# Shaping a nanobody against a DUF35 protein

Let's begin with a nanobody that lies against the strands of a DUF35 domain-containing protein from Actinomycetes, making contact mostly through CDR2.

The target: MQFRVDTDGMTFIVGGIRGVMDFETKVQVLDKSSGVPLFDVDVMAVLTGERPEQLTVRVVGQPSGIEIGTRVRFRDLSARTWEMGDRHGVSFKASRVEPWTAGRSSGDGKAA

The starting nanobody: QVQLQESGGGLVQPGGSLRLSCAASGSIFDFSIMGWYRQVPGKERELVATIINSIIRIFADSARGRFTISRGNAKNTVYLQMNNLKPEDTAVYYCWSRQDGPDSGGTWGQGTQVTVSS

Backbone model:
Amino acid sequence: MQFRVDTDGMTFIVGGIRGVMDFETKVQVLDKSSGVPLFDVDVMAVLTGERPEQLTVRVVGQPSGIEIGTRVRFRDLSARTWEMGDRHGVSFKASRVEPWTAGRSSGDGKAA
Amino acid sequence: QVQLQESGGGLVQPGGSLRLSCAASGSIFDFSIMGWYRQVPGKERELVATIINSIIRIFADSARGRFTISRGNAKNTVYLQMNNLKPEDTAVYYCWSRQDGPDSGGTWGQGTQVTVSS
């Protein structure tokens, strides 16, 4: 079951970007519905007044316009609880990751 | 062994507020996932709110905007602040915790009754 994460008051800083590969087979993992490669984005998540935490967000398609050390926003950030035999966990995904631009949604500044 | 103890339930009028508390006891201090489910008799338990680590929060649509979830100074305590309560919020509220570890299968509290009476 998927649940929308409340991102109000949160900041996300990129720490890493990598393609999702099956650990044993080294085959790239694709999104089931689109067939597009999946990527994992490691971020430091910060909620105002709280200690920062690291989390990994899986996104569909190669992220563009972001790099390590920059602030980003996620579109449709969600959490999914999963169970597999005796194992449990939480995974995070978003439909898109994009640069967080100060002041607005209108693009400005220098394109790199 | 972890045990969860809920408190703060009771009877409240529509539009009122309640604050639920859940305290975990045992030898484990790293409670990665804690949250609240509720159950109306004859229905399945449903998620209300979850907090992952200290700051990642998840709300059911019915709770979003009305409820908040937070941890206490000790990471083994979680609070659910419920505002603008409605009769449909009447349920038994269960604290739930899952420890990330080899023996983690999750732990449920005994539940606390919340009744919103019009």

Every structure and binding change we discuss comes from a computer model, and none is measured. Numbering runs sequentially along each chain, without an antibody scheme, and residues belong to the nanobody unless I assign them to the target.

Ile55 nestles among target Met10, Ala45, Val46, Leu47, Glu50 and Glu53. Ile52, Ile56 and Ile58 cover hydrophobic strand residues, Arg57 pairs with target Asp6, and Arg98 reaches from CDR3 to target His88. Each design modifies the best one so far, which I call the template.

## 1. Positions 55 and 104

With p.Ile55Val and p.Ser104Arg, the binder is predicted to grip the target worse. The model cannot place it reliably. Valine is one carbon shorter and may underfill Ile55's niche, although a bulky arginine replacing Ser104, which has no stable contact, could also be responsible.

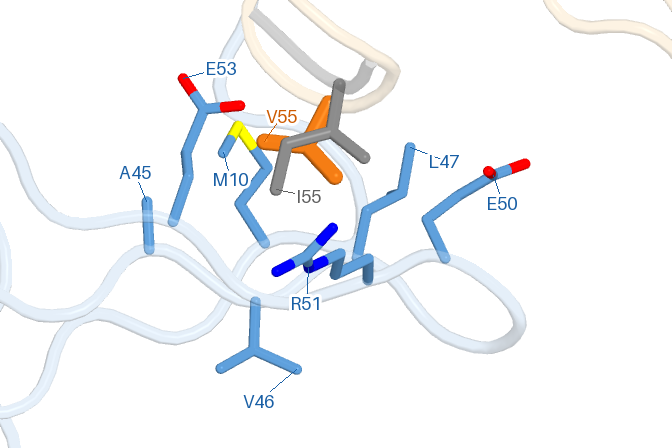
Here is p.Ile55Val near target Met10, Leu47 and Glu53, with the old side chain gray, the new one orange and target residues blue. These views use one predicted model apiece and draw its polar contacts as dashes; the text counts only contacts that most of the models share.

## 2. Positions 53 and 103

One would expect the p.Asn53Arg and p.Asp103Thr variant to bind more tightly than the template. Asn53 hydrogen-bonds to target Glu53; arginine forms a salt bridge there and also reaches target Phe92. That plausibly helps, though CDR3 position 103, without a lasting contact either way, changes too. Both replacements carry forward.

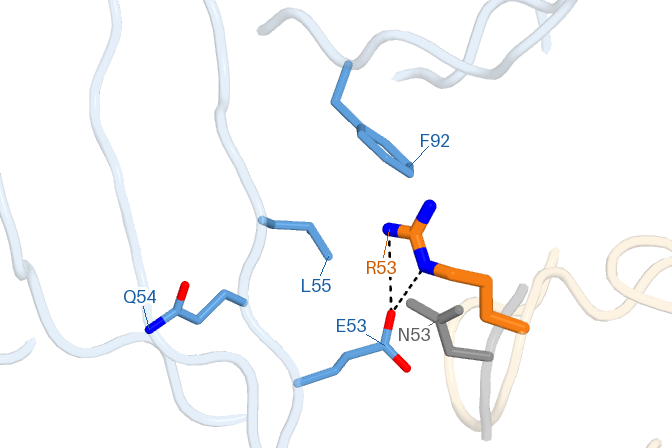
We see p.Asn53Arg beside target Glu53, Leu55 and Phe92.

## 3. Positions 57 and 98

Next come p.Arg57Ser and p.Arg98Asp; relative to the template, predicted binding deteriorates sharply. No dependable pose emerges. The two arginines form salt bridges with target Asp6 and Glu83, respectively. Serine cannot supply that charge and aspartate reverses it, so either could be costly.

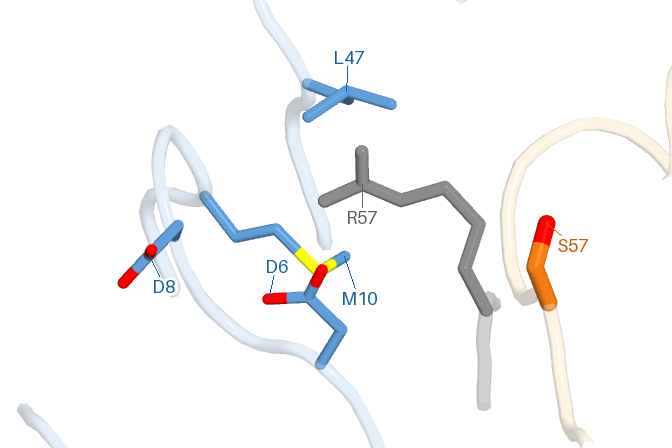
This is p.Arg57Ser near target Asp6 and Asp8.

## 4. Positions 52 and 100

With p.Ile52Phe and p.Asp100Glu, the modelled grip is far worse. Ile52 rests on target Val90 and Asp100 on target His88, and both replacements are larger. Crowding is conceivable, but the variant's placement is too uncertain to tell.

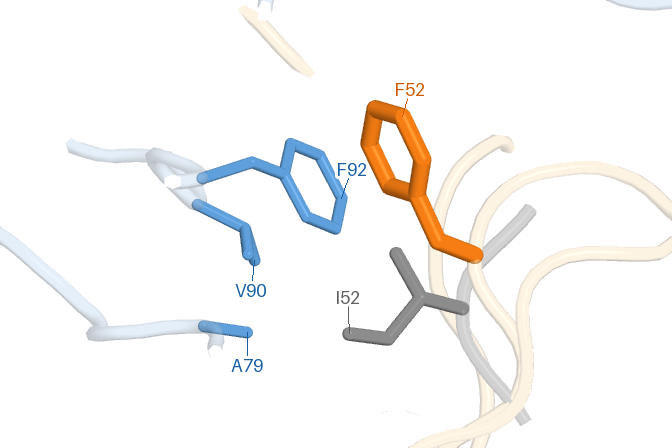
The view shows p.Ile52Phe with target Ala79, Val90 and Phe92.

## 5. Positions 53 and 59

We would expect p.Arg53Leu with p.Phe59Leu to bind much more weakly. Leucine cannot keep Arg53's salt bridge to target Glu53, and it replaces the ring that Phe59 lays against target Asp6. Without a trustworthy pose, we cannot say which matters.

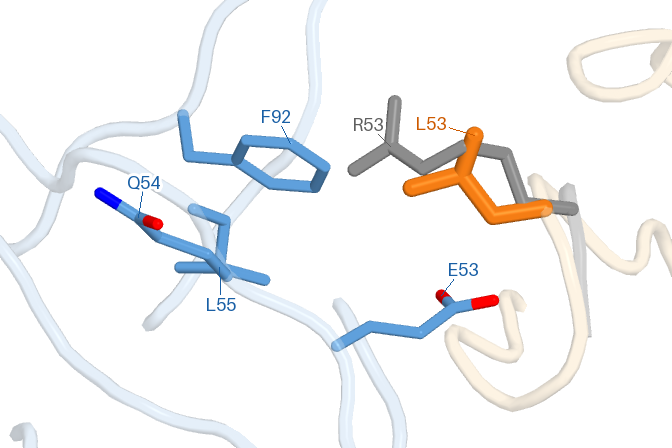
Here p.Arg53Leu appears beside target Glu53, Leu55 and Phe92.

## 6. Position 98

Now take p.Arg98Tyr alone; predicted binding deteriorates. Arginine bridges to target Glu83 and both hydrogen-bonds to and leans on target His88. Tyrosine contacts Glu83 with a neutral hydrogen bond and gives up His88, apparently a poor exchange.

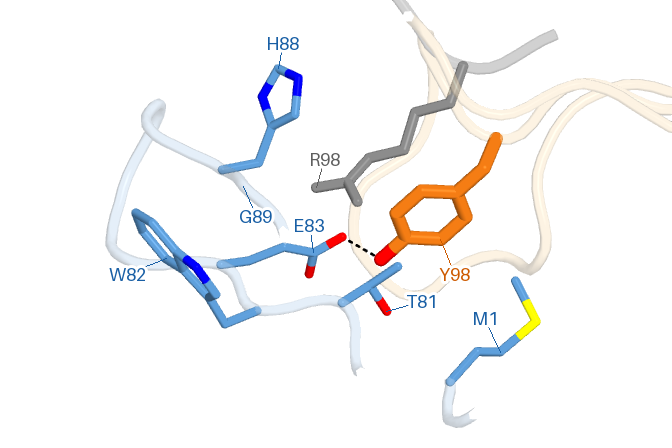
We see p.Arg98Tyr with target Glu83 and His88.

## 7. Positions 33, 54 and 100

With p.Ile33Asp, p.Ser54Gly and p.Asp100Arg, the predicted grip is better. Position 100 leaves target His88 and forms a salt bridge with target Glu53, while Arg53 loses its own. Position 54 gives up a backbone hydrogen bond to that glutamate, and CDR1 position 33 loses only glancing contacts. Swapping a negative charge for a positive one near Glu53 seems sensible, but the credit cannot be separated. All three join the template.

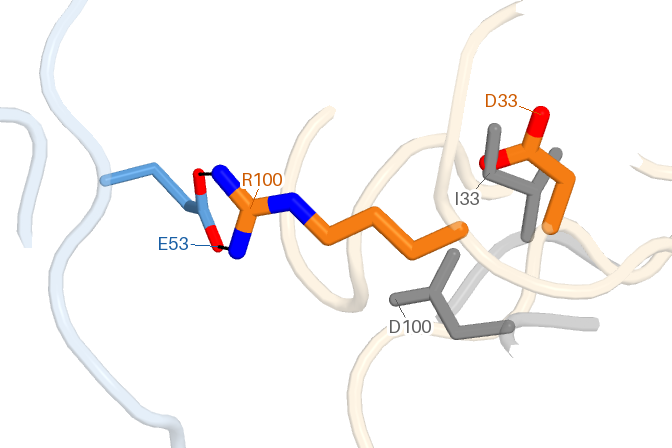
With the old binder overlaid on the new pose, p.Asp100Arg and p.Ile33Asp are shown with target Glu53.

## 8. Positions 31, 53 and 54

One would expect the variant with p.Phe31Ile, p.Arg53Asn and p.Gly54Ser to bind far more weakly. Ser54 hydrogen-bonds to target Glu53, but Asn53 only grazes the glutamate that arginine lay against. Position 31 loses its faint contacts, and framework Arg71 and Lys75 release target Glu50 and Gly49. One new hydrogen bond does not appear to compensate.

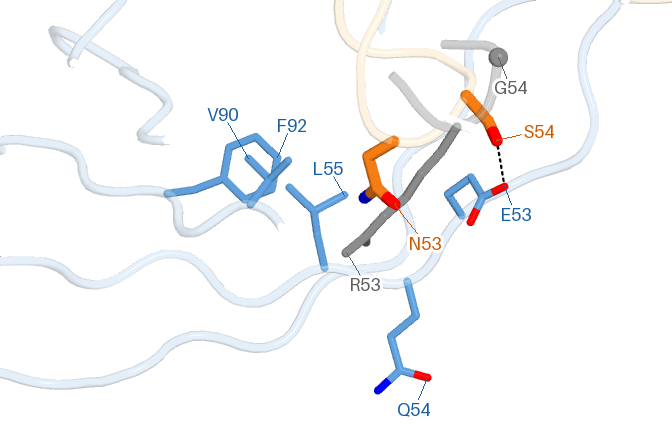
These are p.Arg53Asn and p.Gly54Ser near target Glu53, Leu55 and Phe92.

## 9. Position 98

Consider p.Arg98Leu; relative to the template, computed binding deteriorates. Leucine still touches target His88, but can neither hydrogen-bond to it nor pair with target Glu83. Arg100 also loses its salt bridge. Together with tyrosine, this suggests that bulk cannot substitute for arginine's charged, hydrogen-bonding tip.

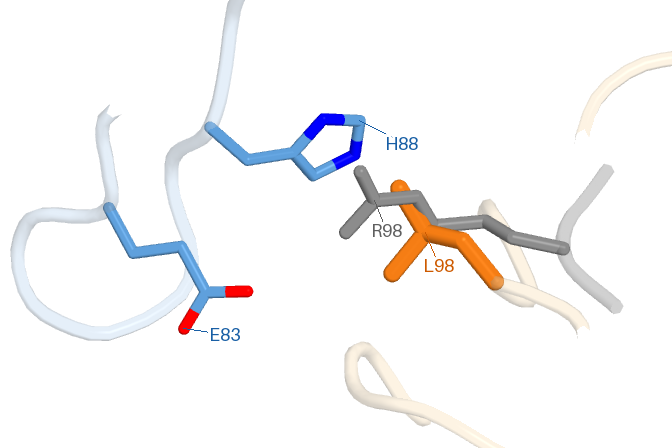
This is p.Arg98Leu beside target Glu83 and His88.

## 10. Positions 57, 59 and 101

With p.Arg57Lys, p.Phe59Tyr and p.Gly101Asn, the modelled grip is worse. Lysine keeps the backbone pairing with target Asp6, but loses the salt bridge and further hydrogen bonds to the target backbone at Asp6 and Asp8. Tyr59 settles against Asp6, while position 101 stops brushing target His88. Positive charge alone may be insufficient at 57, although three changes blur the inference.

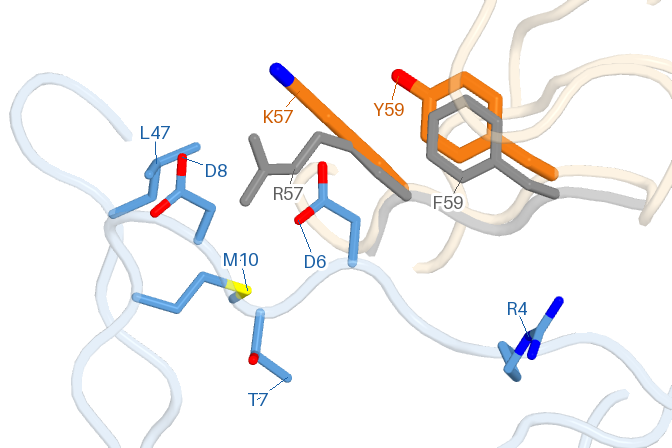
We see p.Arg57Lys and p.Phe59Tyr around target Arg4, Asp6 and Asp8.

## 11. Positions 31, 52 and 53

The p.Phe31Ile, p.Ile52Leu and p.Arg53Asn variant would be expected to bind more weakly. Leu52 preserves contact with target Val90, but Asn53 again merely skims the surface, position 31 loses its light touch, and Arg71 lets go of target Glu50. Both designs that restore asparagine fare poorly, and both also carry Ile31.

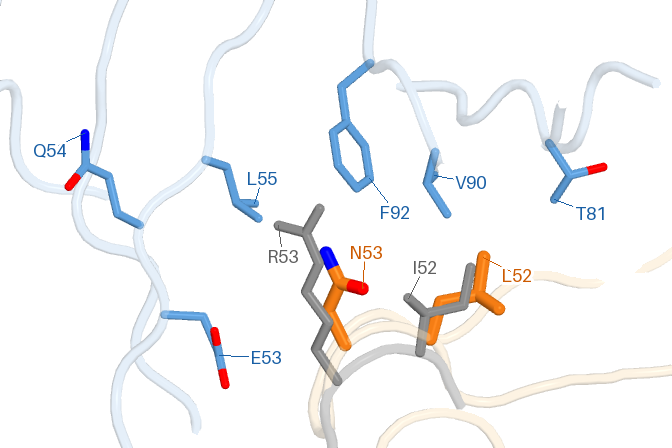
Here are p.Arg53Asn and p.Ile52Leu near target Glu53, Val90 and Phe92.

## 12. Position 31

Now we have p.Phe31Ile by itself; predicted binding improves. Phenylalanine brushes target Arg51 and Glu53, whereas isoleucine makes no lasting contact, so any benefit is presumably indirect. Arg53 regains its salt bridge and touches target Val90, though the Arg71 and Lys75 contacts disappear. Ile31 stays, and the setbacks in designs 8 and 11 now point toward its companions.

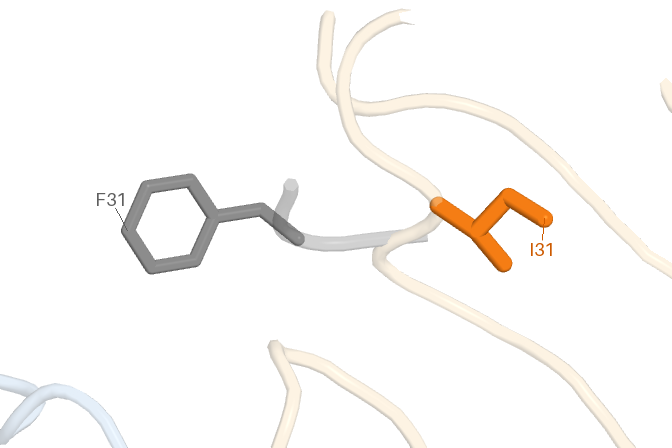
The old binder is overlaid on the new pose at p.Phe31Ile, with no target residue close enough to draw.

## 13. Positions 58 and 104

With p.Ile58Pro and p.Ser104Lys, the computed grip is much worse. Position 58 leaves target Phe3, position 104 loses its slight contacts, and the binder shifts, breaking the Arg57 and Arg100 salt bridges. Proline restricts the backbone and lacks an amide hydrogen, so it may distort CDR2, though lysine could contribute.

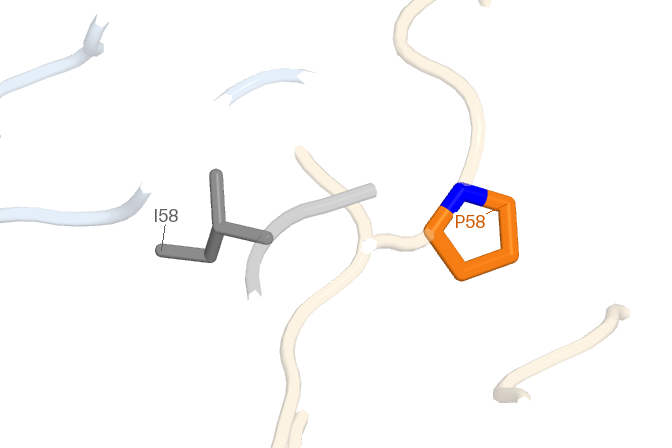
The old binder is superimposed on the new pose at p.Ile58Pro, with no target residue near enough to show.

## 14. Positions 52, 54 and 57

One would expect p.Ile52Leu, p.Gly54Ala and p.Arg57Gln together to bind far more weakly. Leu52 adds target Phe92 to its Val90 contact, and Ala54 just reaches target Glu53. Gln57, however, retains none of arginine's hold on target Asp6 and Asp8, my leading suspect. Arg53 loses its salt bridge too.

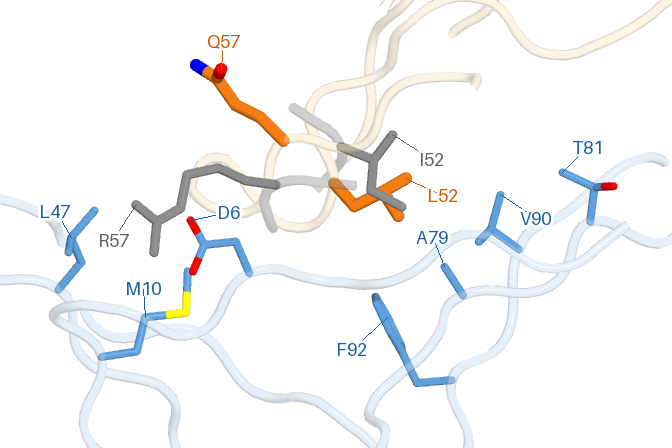
We see p.Arg57Gln and p.Ile52Leu with target Asp6, Val90 and Phe92.

## 15. Positions 53 and 105

Take p.Arg53Ile with p.Gly105Pro; relative to the template, predicted binding improves. Isoleucine surrenders the salt bridge but fits against target Glu53, Leu55, Val90 and Phe92, suggesting that broad packing can replace charge here. Leucine fared badly in design 5, but with a different shape, template and accompanying replacement. Pro105 has no stable contact, yet may stiffen CDR3, where Thr103 now meets target Asp86. Both are kept.

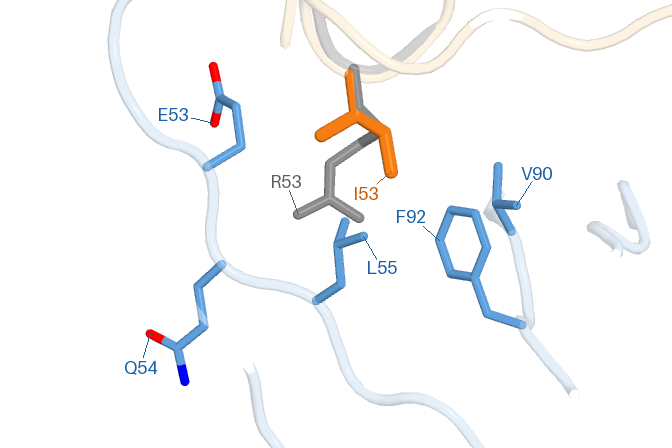
This is p.Arg53Ile among target Glu53, Leu55, Val90 and Phe92.

## 16. Positions 55 and 102

With p.Ile55Tyr and p.Pro102Leu, the predicted grip is far worse. Tyrosine hydrogen-bonds to the backbone of target Ala45 but loses target Val46, and neighboring CDR2 contacts loosen. Leu102 abandons proline's packing on target Arg87 and its backbone bonds with target His88. Either disturbance could account for the drop.

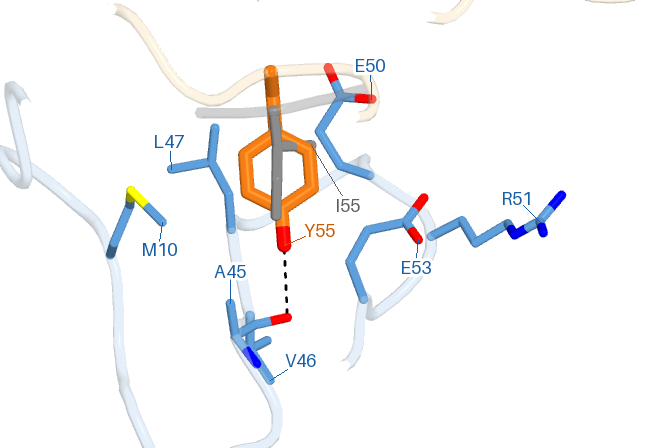
Here p.Ile55Tyr appears among target Met10, Ala45, Val46 and Leu47.

## Where we arrive

Design 15 is the best overall, with a confidently modelled interface and far better predicted binding than the start. It carries Ile31, Asp33, Ile53, Gly54, Arg100, Thr103 and Pro105.

Its sequence: QVQLQESGGGLVQPGGSLRLSCAASGSIFDISDMGWYRQVPGKERELVATIIIGIIRIFADSARGRFTISRGNAKNTVYLQMNNLKPEDTAVYYCWSRQRGPTSPGTWGQGTQVTVSS

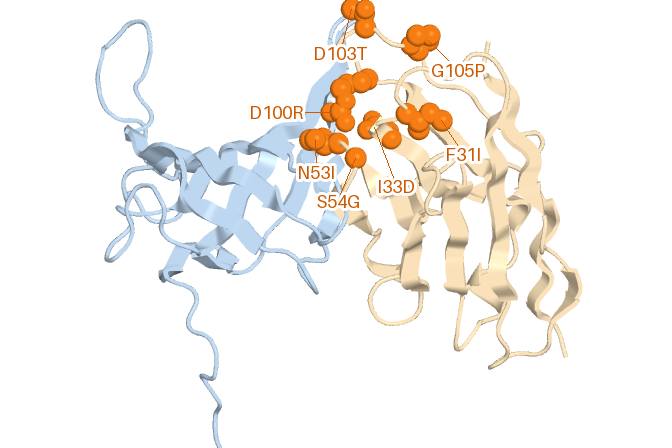
The whole final complex shows the target pale blue, the binder pale orange and side chains differing from the start as orange spheres.

So what does this target want? The predictions favor a hydrophobic CDR2, with isoleucines at 52, 53, 55, 56 and 58 covering target Phe3, Val5, Met10, Leu47, Leu55, Val90 and Phe92. Around that surface they favor arginines: at 57 for target Asp6 and Asp8, at 98 for target His88 and, in several templates, Glu83, and at 100 for target Glu53. Phe59 and Pro102 add packing and backbone hydrogen bonds, while position 31 does better with isoleucine than phenylalanine.

The clearest thing to avoid is replacing Arg98, where both single replacements weaken predicted binding. With less certainty, since these come in combinations, the predictions also discourage replacing Arg57 or Pro102, resizing Ile55, enlarging Ile52, restoring Asn53 and putting proline at 58.